How can an antibody grip a surface where charged side chains, which are costly to strip of water, sit beside greasy ones? That is the problem posed by this site on an ArsR family transcriptional regulator from Hyphomicrobiales.

Target sequence: MSFASRLEEEARLVILRVLAEQPDLRVNSSMLRDELDALWGINRTRDWLHVQLGWLAEMGAITVQDVATVKIATLTARGLDHVERRIVLPGVKRPSPPEA

Starting antibody Fv: VH: EVQLVESGGGLVQPGGSLRLSCAASGFTSSSAYMNWVRQAPGKGLEWVGEIASNKKVTTTHYAESVKGRFTISRDDSKNSLYLQMNSLKTEDTAVYYCARHDFYKDSDDYYSGGFDPWGQGTTVTVSS VL: DIVMTQTPLSLSVTPGQPASISCKSSQSLVDSDGYTFLNWVLQKPGQSPQRLIYEASTRASGVPDRFSGSGSGTDFTLKISRVEAEDVGVYYCMQDFFFKTFGQGTKLEIK

A model of the two together, with the target as the first chain:
Amino acid sequence: MSFASRLEEEARLVILRVLAEQPDLRVNSSMLRDELDALWGINRTRDWLHVQLGWLAEMGAITVQDVATVKIATLTARGLDHVERRIVLPGVKRPSPPEA
Amino acid sequence: EVQLVESGGGLVQPGGSLRLSCAASGFTSSSAYMNWVRQAPGKGLEWVGEIASNKKVTTTHYAESVKGRFTISRDDSKNSLYLQMNSLKTEDTAVYYCARHDFYKDSDDYYSGGFDPWGQGTTVTVSS
Amino acid sequence: DIVMTQTPLSLSVTPGQPASISCKSSQSLVDSDGYTFLNWVLQKPGQSPQRLIYEASTRASGVPDRFSGSGSGTDFTLKISRVEAEDVGVYYCMQDFFFKTFGQGTKLEIK
Repeated sequence: MSFASRLEEEARLVILRVLAEQPDLRVNSSMLRDELDALWGINRTRDWLHVQLGWLAEMGAITVQDVATVKIATLTARGLDHVERRIVLPGVKRPSPPEA
Repeated sequence: EVQLVESGGGLVQPGGSLRLSCAASGFTSSSAYMNWVRQAPGKGLEWVGEIASNKKVTTTHYAESVKGRFTISRDDSKNSLYLQMNSLKTEDTAVYYCARHDFYKDSDDYYSGGFDPWGQGTTVTVSS
Repeated sequence: DIVMTQTPLSLSVTPGQPASISCKSSQSLVDSDGYTFLNWVLQKPGQSPQRLIYEASTRASGVPDRFSGSGSGTDFTLKISRVEAEDVGVYYCMQDFFFKTFGQGTKLEIK
């Protein structure tokens, strides 16, 4: 698997984790892009991020609402269950097990 | 022994409504991904929808053919799953099964174990 | 939606002989970690469906070792090394990569 594909799957996991940390389980795409860059070292375009959100929405891990030029992503139960290691979602990096 | 038992099938006219039940035993259905699958007479299996296993957020997903007409719900006190079917069409005639999507962990890896168990099915007939 | 295509749709086999069923998906069912989201389901006459194979090649509990699954990517195969009378029924492949989609089914009969 290419580095680009691994990066997409890692970014998808990070997106779900960031959403899971919010009280209302949602964040806009501008803030998500900033978070990926600043804290995770993933510096990509807005269009690239919107492709990742589309993938996650298509598999039911998030829902997406368009607001002006940004998207609002909201975590679903499928997305949360993947982050919390209860199910497996293909195309998303698997979360590391909790430290023993 | 893990089991699923469907009930509530019957004859209904087009445009009508019907509510199916699926009673689980031997496991806690609210901790599992539960699915409805149907089989039209003489035809193959068709996935209808799922309800996720999460107490923080309840999420359902549906096949395009039933979206907007069917609703999956659960009653944790009865360990039961429901399928509310509205605006029924003749093409909804089928045996309806409930099934558990068996997600499992082996060592540190996650797997999808497919559907197990399946219920015995309940028959819905939609005709004029 | 991921389309699942089975061949043949009907199969007639002499007892004791092998059988092979093909399943093809319209897109890959393998994730980046190598896990495969393909299942085989058996529906015996007059019965509800039952789990046979998951993750392409893992036999469910109680399934005899004469059943084996193989394949990767978009091409998958279910084999029965020696068909027995209790193997009659309809075999479905099912993907669970993007929600769930079943193949059309393959009816296995004894000749």

All structures and binding effects here are computed from modelled interfaces, not measured. H: and L: mark the antibody's heavy and light chains, each numbered sequentially, and unprefixed residues are the target's. Each mutant is built on and compared with the current lead, initially the starting design.

## Mutant 1

Q: H:Phe103 in CDR-H3 rests against Ile87 and Val88. How does glutamate in its place affect binding strength?

A: Predicted strength decreases. Glutamate keeps only the Ile87 contact, and its charge probably suits this nonpolar patch poorly.

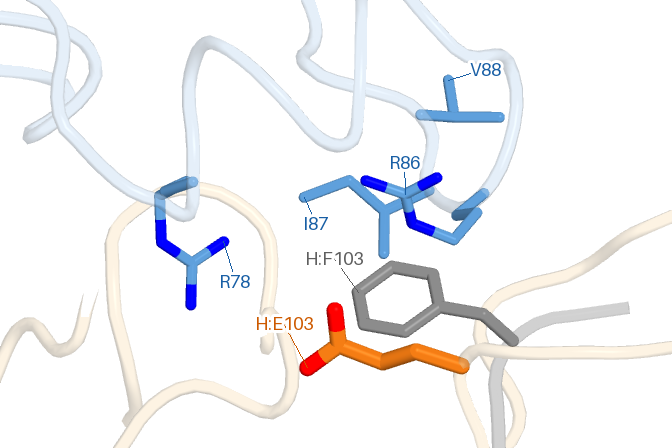
Glutamate in place of H:Phe103 near Ile87 and Val88, with the old side chain gray, the new orange and target residues blue. Dashes in these pictures mark polar contacts in a single prediction; the text counts only contacts that most of the models share.

## Mutant 2

Q: H:Tyr33 in CDR-H1 touches Arg78 and Ile87 and hydrogen-bonds to Asp81, while L:Phe97 in CDR-L3 meets Trp55 and Pro90. What is the effect of glutamate and leucine in their respective places?

A: Strongly negative, by prediction. No reliable pose emerges. Glutamate may repel Asp81, but either mutation could be responsible.

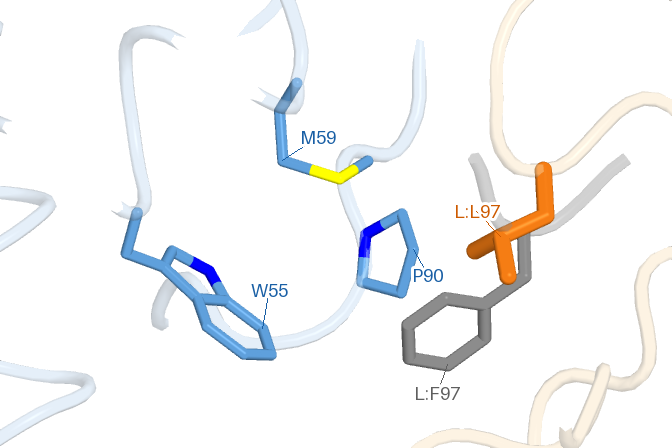
Leucine in place of L:Phe97, with Trp55, Met59 and Pro90.

## Mutant 3

Q: In CDR-H3, H:Phe103 covers Ile87 and Val88, and H:Ser112 grazes Val88. Is valine in place of H:Phe103, with isoleucine in place of H:Ser112, worth pursuing?

A: No, it is predicted to bind worse. Valine only brushes Arg86, isoleucine finds no lasting partner, and H:Tyr110 loses Arg85. Valine may lack the ring's reach.

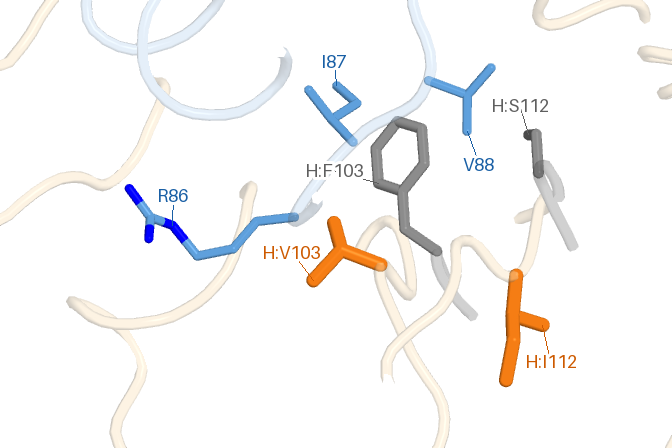
Valine in place of H:Phe103 and isoleucine in place of H:Ser112, with Arg86, Ile87 and Val88.

## Mutant 4

Q: H:Thr59 in CDR-H2 lies against Thr76 and hydrogen-bonds to the Ala77 backbone. How does arginine in its place change binding?

A: Predicted strength falls sharply. The complex cannot be modelled with confidence; arginine is probably too long for this close approach.

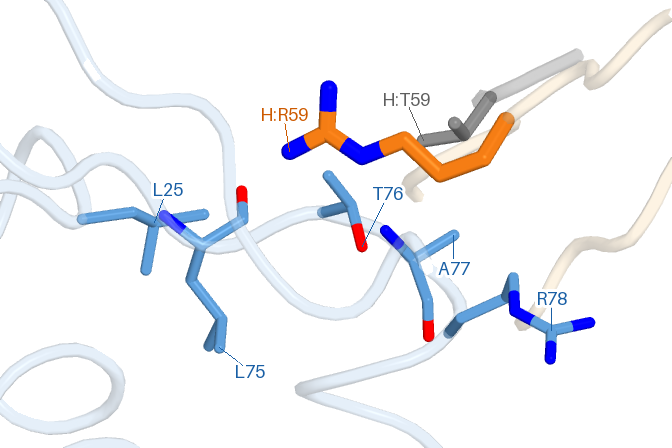
Arginine in place of H:Thr59, overlaid on the current lead's pose near Thr76 and Ala77.

## Mutant 5

Q: H:Lys56 in CDR-H2 touches Leu80 and forms a salt bridge with Glu84. What is the effect of arginine in its place?

A: Positive, in the model, and this becomes the current lead. Arginine gives up the bridge but hydrogen-bonds to the backbones of Ala20, Gln22 and Pro23 while lying against Leu25 and Leu80. Its broad guanidinium group likely reaches more carbonyls than lysine's single amine can.

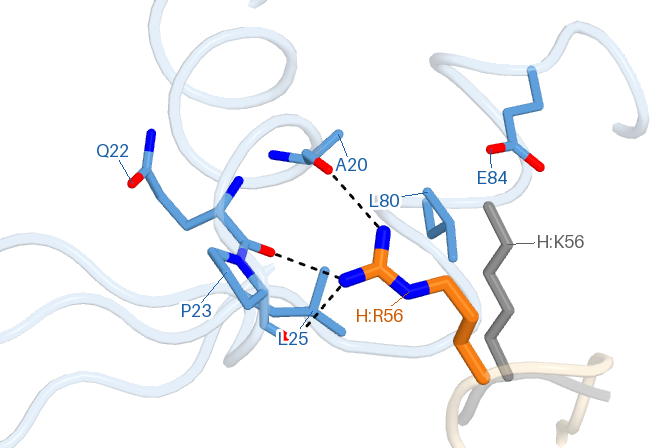
Arginine in place of H:Lys56, with Ala20, Gln22, Pro23, Leu80 and Glu84.

## Mutant 6

Q: In CDR-L1, L:Tyr35 skims Arg94 and L:Phe37 sits on Pro90. Are aspartate and leucine in their respective places worth pursuing?

A: No, computed binding is worse. Aspartate gains a salt bridge with Arg94 and leucine keeps Pro90, though H:Asn54 loses its packing against Asp81. These contacts offer no clear explanation.

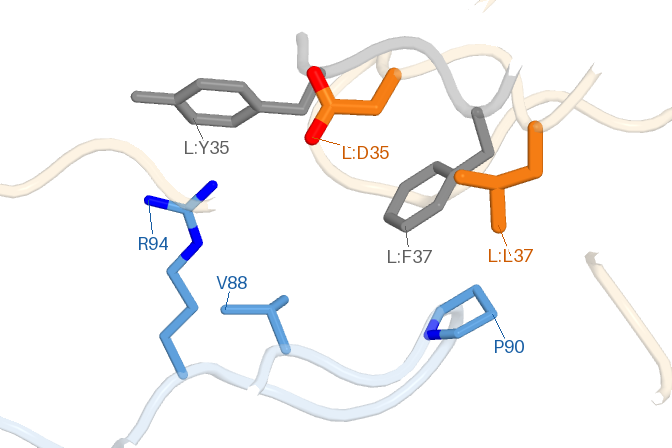
Aspartate in place of L:Tyr35 and leucine in place of L:Phe37, with Pro90 and Arg94.

## Mutant 7

Q: H:Tyr33 contacts Arg78, Asp81 and Ile87. What does lysine in its place do to binding strength?

A: Predicted strength drops steeply, with no trustworthy pose. Lysine could in principle pair with Asp81, but the missing ring and nearby Arg78 may count against it.

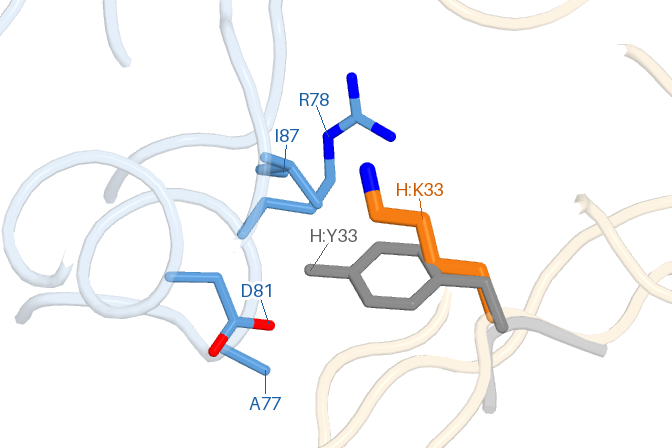
Lysine in place of H:Tyr33, overlaid on the current lead's pose near Arg78, Asp81 and Ile87.

## Mutant 8

Q: H:Arg56 bonds to the backbone around Gln22, and H:Thr59 to that of Ala77. What is the effect of glutamate and leucine in their respective places?

A: The computed effect is strongly negative, and the pose is uncertain. Neither new side chain can donate a hydrogen bond, so both attachments plausibly fail.

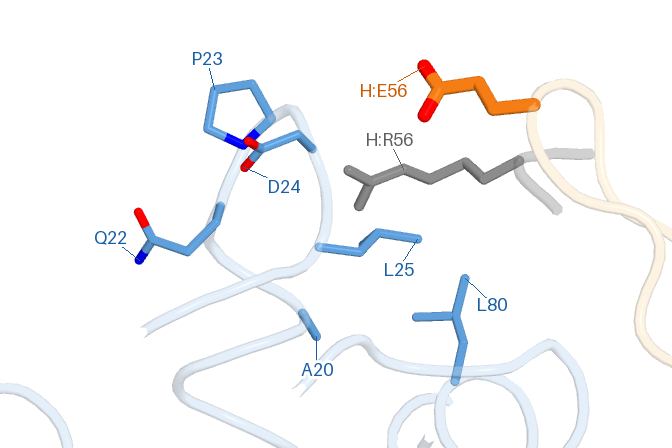
Glutamate in place of H:Arg56, overlaid on the current lead's pose near Ala20, Gln22 and Pro23.

## Mutant 9

Q: H:Asp108 in CDR-H3 touches Pro97 and bonds through its backbone to Arg85, while L:Asp33 in CDR-L1 salt-bridges Arg94. Are glutamate and tryptophan in their respective places worth pursuing?

A: Not for binding, which is predicted to stay about the same, so neither is kept. Glutamate retains the backbone bond, which needs no particular side chain. Tryptophan lies against Arg94 without the salt bridge.

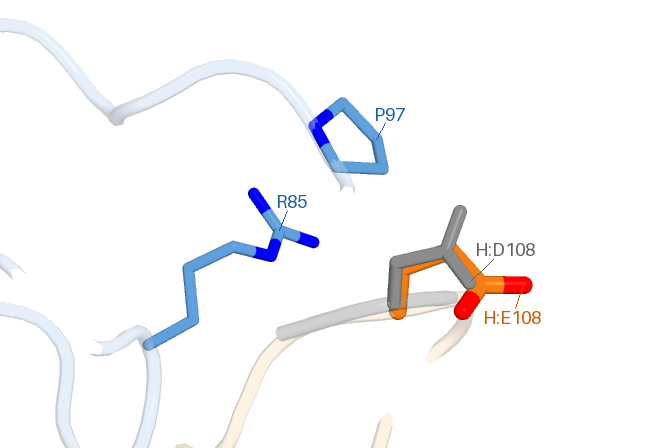
Glutamate in place of H:Asp108, with Arg85 and Pro97.

## Mutant 10

Q: H:Tyr33 hydrogen-bonds to Asp81, and L:Ser32 in CDR-L1 touches Met1 and hydrogen-bonds to Glu9. How do histidine and glutamate in their respective places affect binding?

A: Modelled strength decreases. Histidine still bonds to Asp81 but no longer packs against it, and glutamate trades the Glu9 bond for a meeting of like charges. Either could explain the loss.

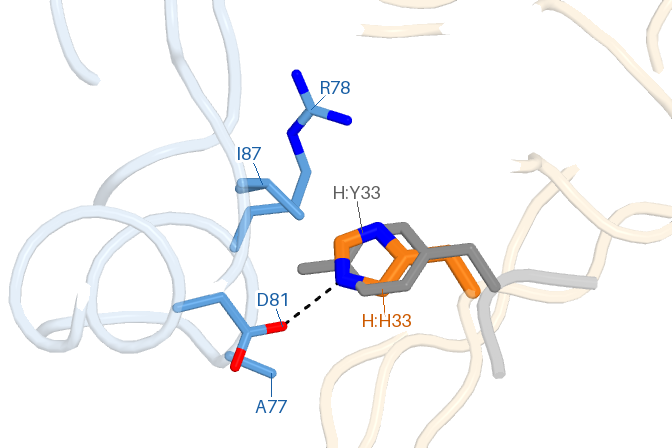
Histidine in place of H:Tyr33, with Arg78, Asp81 and Ile87.

## Mutant 11

Q: H:Ala52 in CDR-H2 just reaches Ala77 and Arg78, and L:Phe97 now touches only Pro90. What is the effect of tyrosine and tryptophan in their respective places?

A: Strongly negative, as computed. Tyrosine meets Ala77 and bonds to Asp81, and tryptophan keeps Pro90. However, H:Asn54 loses packing against Asp81 and L:Phe99 against Arg78, suggesting that added bulk displaces neighbors.

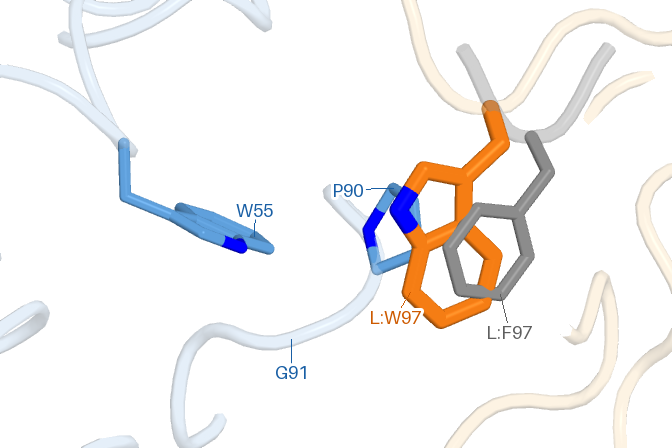
Tryptophan in place of L:Phe97, with Trp55 and Pro90.

## Mutant 12

Q: L:Asp33 pairs with Arg94. Is leucine in its place worth pursuing?

A: Not for binding; the prediction is essentially unchanged, and aspartate stays. Leucine still touches Arg94, so this salt bridge seems dispensable.

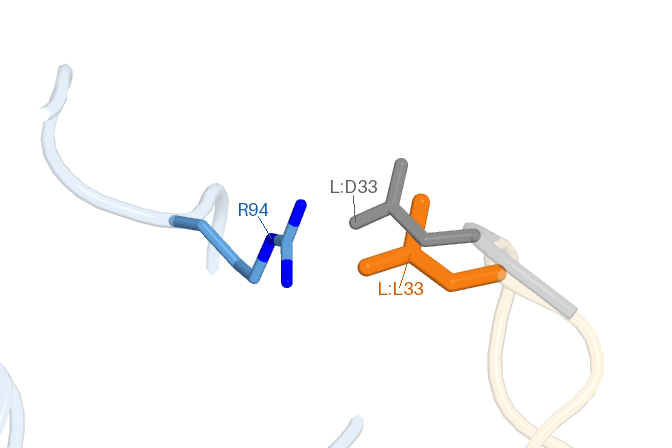
Leucine in place of L:Asp33, with Arg94.

## Mutant 13

Q: H:Ser29 in CDR-H1 has no stable target contact, while L:Asp31 in CDR-L1 touches Pro90 and salt-bridges Arg94. How do phenylalanine and serine in their respective places change binding?

A: Predicted strength increases, and both join the current lead. Phenylalanine makes no lasting contact, and serine keeps Pro90 without the bridge. H:Asp109 now packs against Arg94 and L:Phe97 regains Trp55, so the benefit may be indirect. Neither mutation can be credited alone.

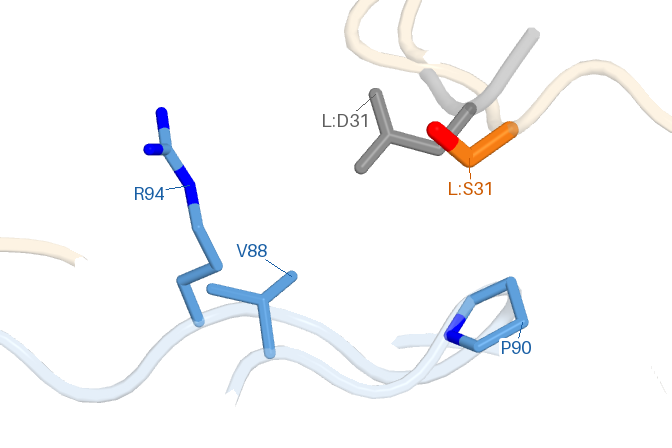
Serine in place of L:Asp31, with Pro90 and Arg94.

## Mutant 14

Q: In CDR-H3, H:Phe103 touches Ile87, and H:Tyr111 rests on Val88 and hydrogen-bonds to Arg94. What is the effect of valine and arginine in their respective places?

A: The prediction is strongly negative. Valine keeps Ile87, but arginine disengages, and H:Asp109 loses its Arg85 salt bridge and its packing against Val88 and Arg94. A positive charge near the target's arginines may unsettle the loop.

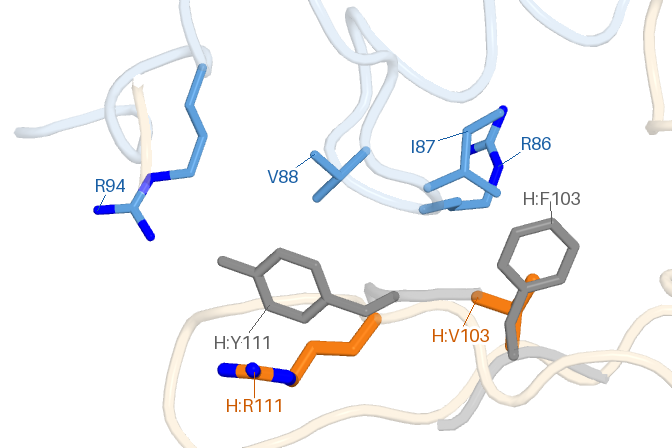
Valine in place of H:Phe103 and arginine in place of H:Tyr111, with Ile87, Val88 and Arg94.

## Mutant 15

Q: H:Asn54 in CDR-H2 hydrogen-bonds to Asp81 and the Ala77 backbone. Is leucine in its place worth pursuing?

A: No, it is expected to bind far worse. Leucine holds no steady contact despite its similar size, which suggests that the polar amide is what matters.

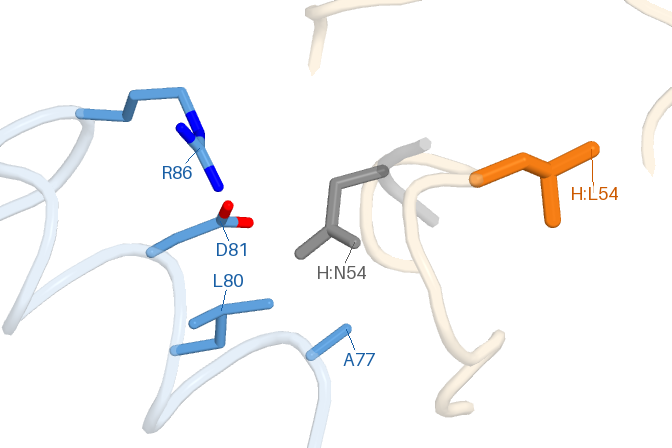
Leucine in place of H:Asn54, with Ala77 and Asp81.

## Mutant 16

Q: L:Phe97 spans Trp55 and Pro90. How does leucine in its place, alone, affect binding strength?

A: Computed strength decreases. Leucine keeps Pro90 but loses Trp55, probably because it lacks the ring's length and flat face.

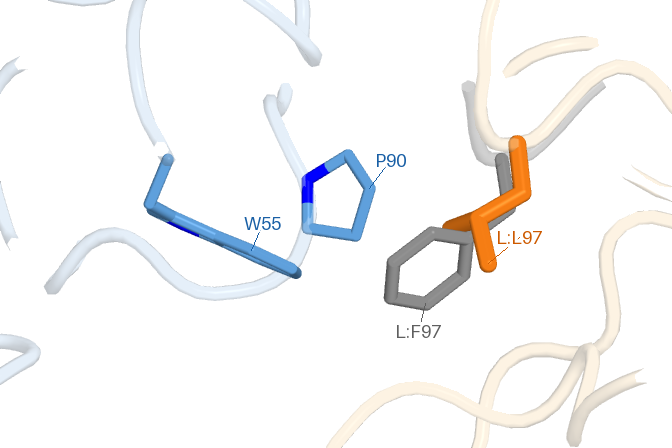
Leucine in place of L:Phe97, with Trp55 and Pro90.

## Mutant 17

Q: In CDR-L3, L:Phe98 touches Trp55, Glu58 and Met59, while L:Lys100 sits near the like-charged Arg78. What is the effect of lysine and phenylalanine in their respective places?

A: Positive, by prediction, and both are kept. Lysine salt-bridges Glu58 and retains Met59, phenylalanine grazes Arg78, and L:Phe99 regains its contact with that arginine. Moving the positive charge from beside a base to beside an acid likely helps, though the two contributions cannot be separated.

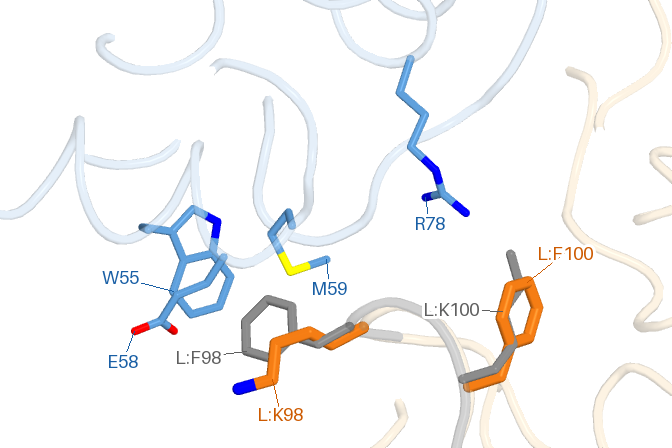
Lysine in place of L:Phe98 and phenylalanine in place of L:Lys100, with Glu58, Met59 and Arg78.

## The design and its target

Mutant 17 is the best of the series, with a confidently modelled interface and far better predicted binding than the start. It carries H:Phe29, H:Arg56, L:Ser31, L:Lys98 and L:Phe100.

Its sequence: VH: EVQLVESGGGLVQPGGSLRLSCAASGFTFSSAYMNWVRQAPGKGLEWVGEIASNKRVTTTHYAESVKGRFTISRDDSKNSLYLQMNSLKTEDTAVYYCARHDFYKDSDDYYSGGFDPWGQGTTVTVSS VL: DIVMTQTPLSLSVTPGQPASISCKSSQSLVSSDGYTFLNWVLQKPGQSPQRLIYEASTRASGVPDRFSGSGSGTDFTLKISRVEAEDVGVYYCMQDFKFFTFGQGTKLEIK

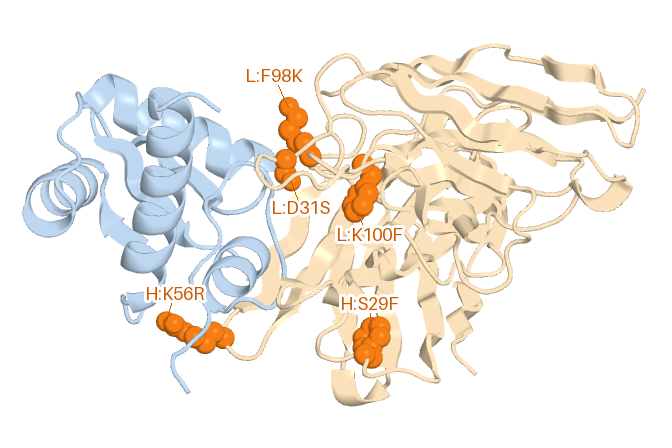
The final complex, with the target pale blue, the binder pale orange and side chains that differ from the start as orange spheres.

The predictions favor precise hydrogen bonding to the helix bearing Ala77 and Asp81, through the ring hydroxyl of H:Tyr33 and the compact polar H:Asn54 and H:Thr59. H:Arg56 adds bonds to the backbone around Gln22. On nonpolar surfaces they favor aromatic rings: H:Phe103 at Ile87, L:Phe97 across Trp55 and Pro90, and probably H:Tyr111 at Val88. Paired mutations also point to a positive charge facing Glu58 and a neutral replacement for L:Lys100 beside Arg78.

The predictions disfavor charges in place of the heavy-chain rings, bulky or greasy replacements for the small CDR-H2 residues, and like charges in close company. Salt bridges alone are a poor guide, since the one from L:Asp33 can go at little computed cost, and two of the improved mutants each give one up.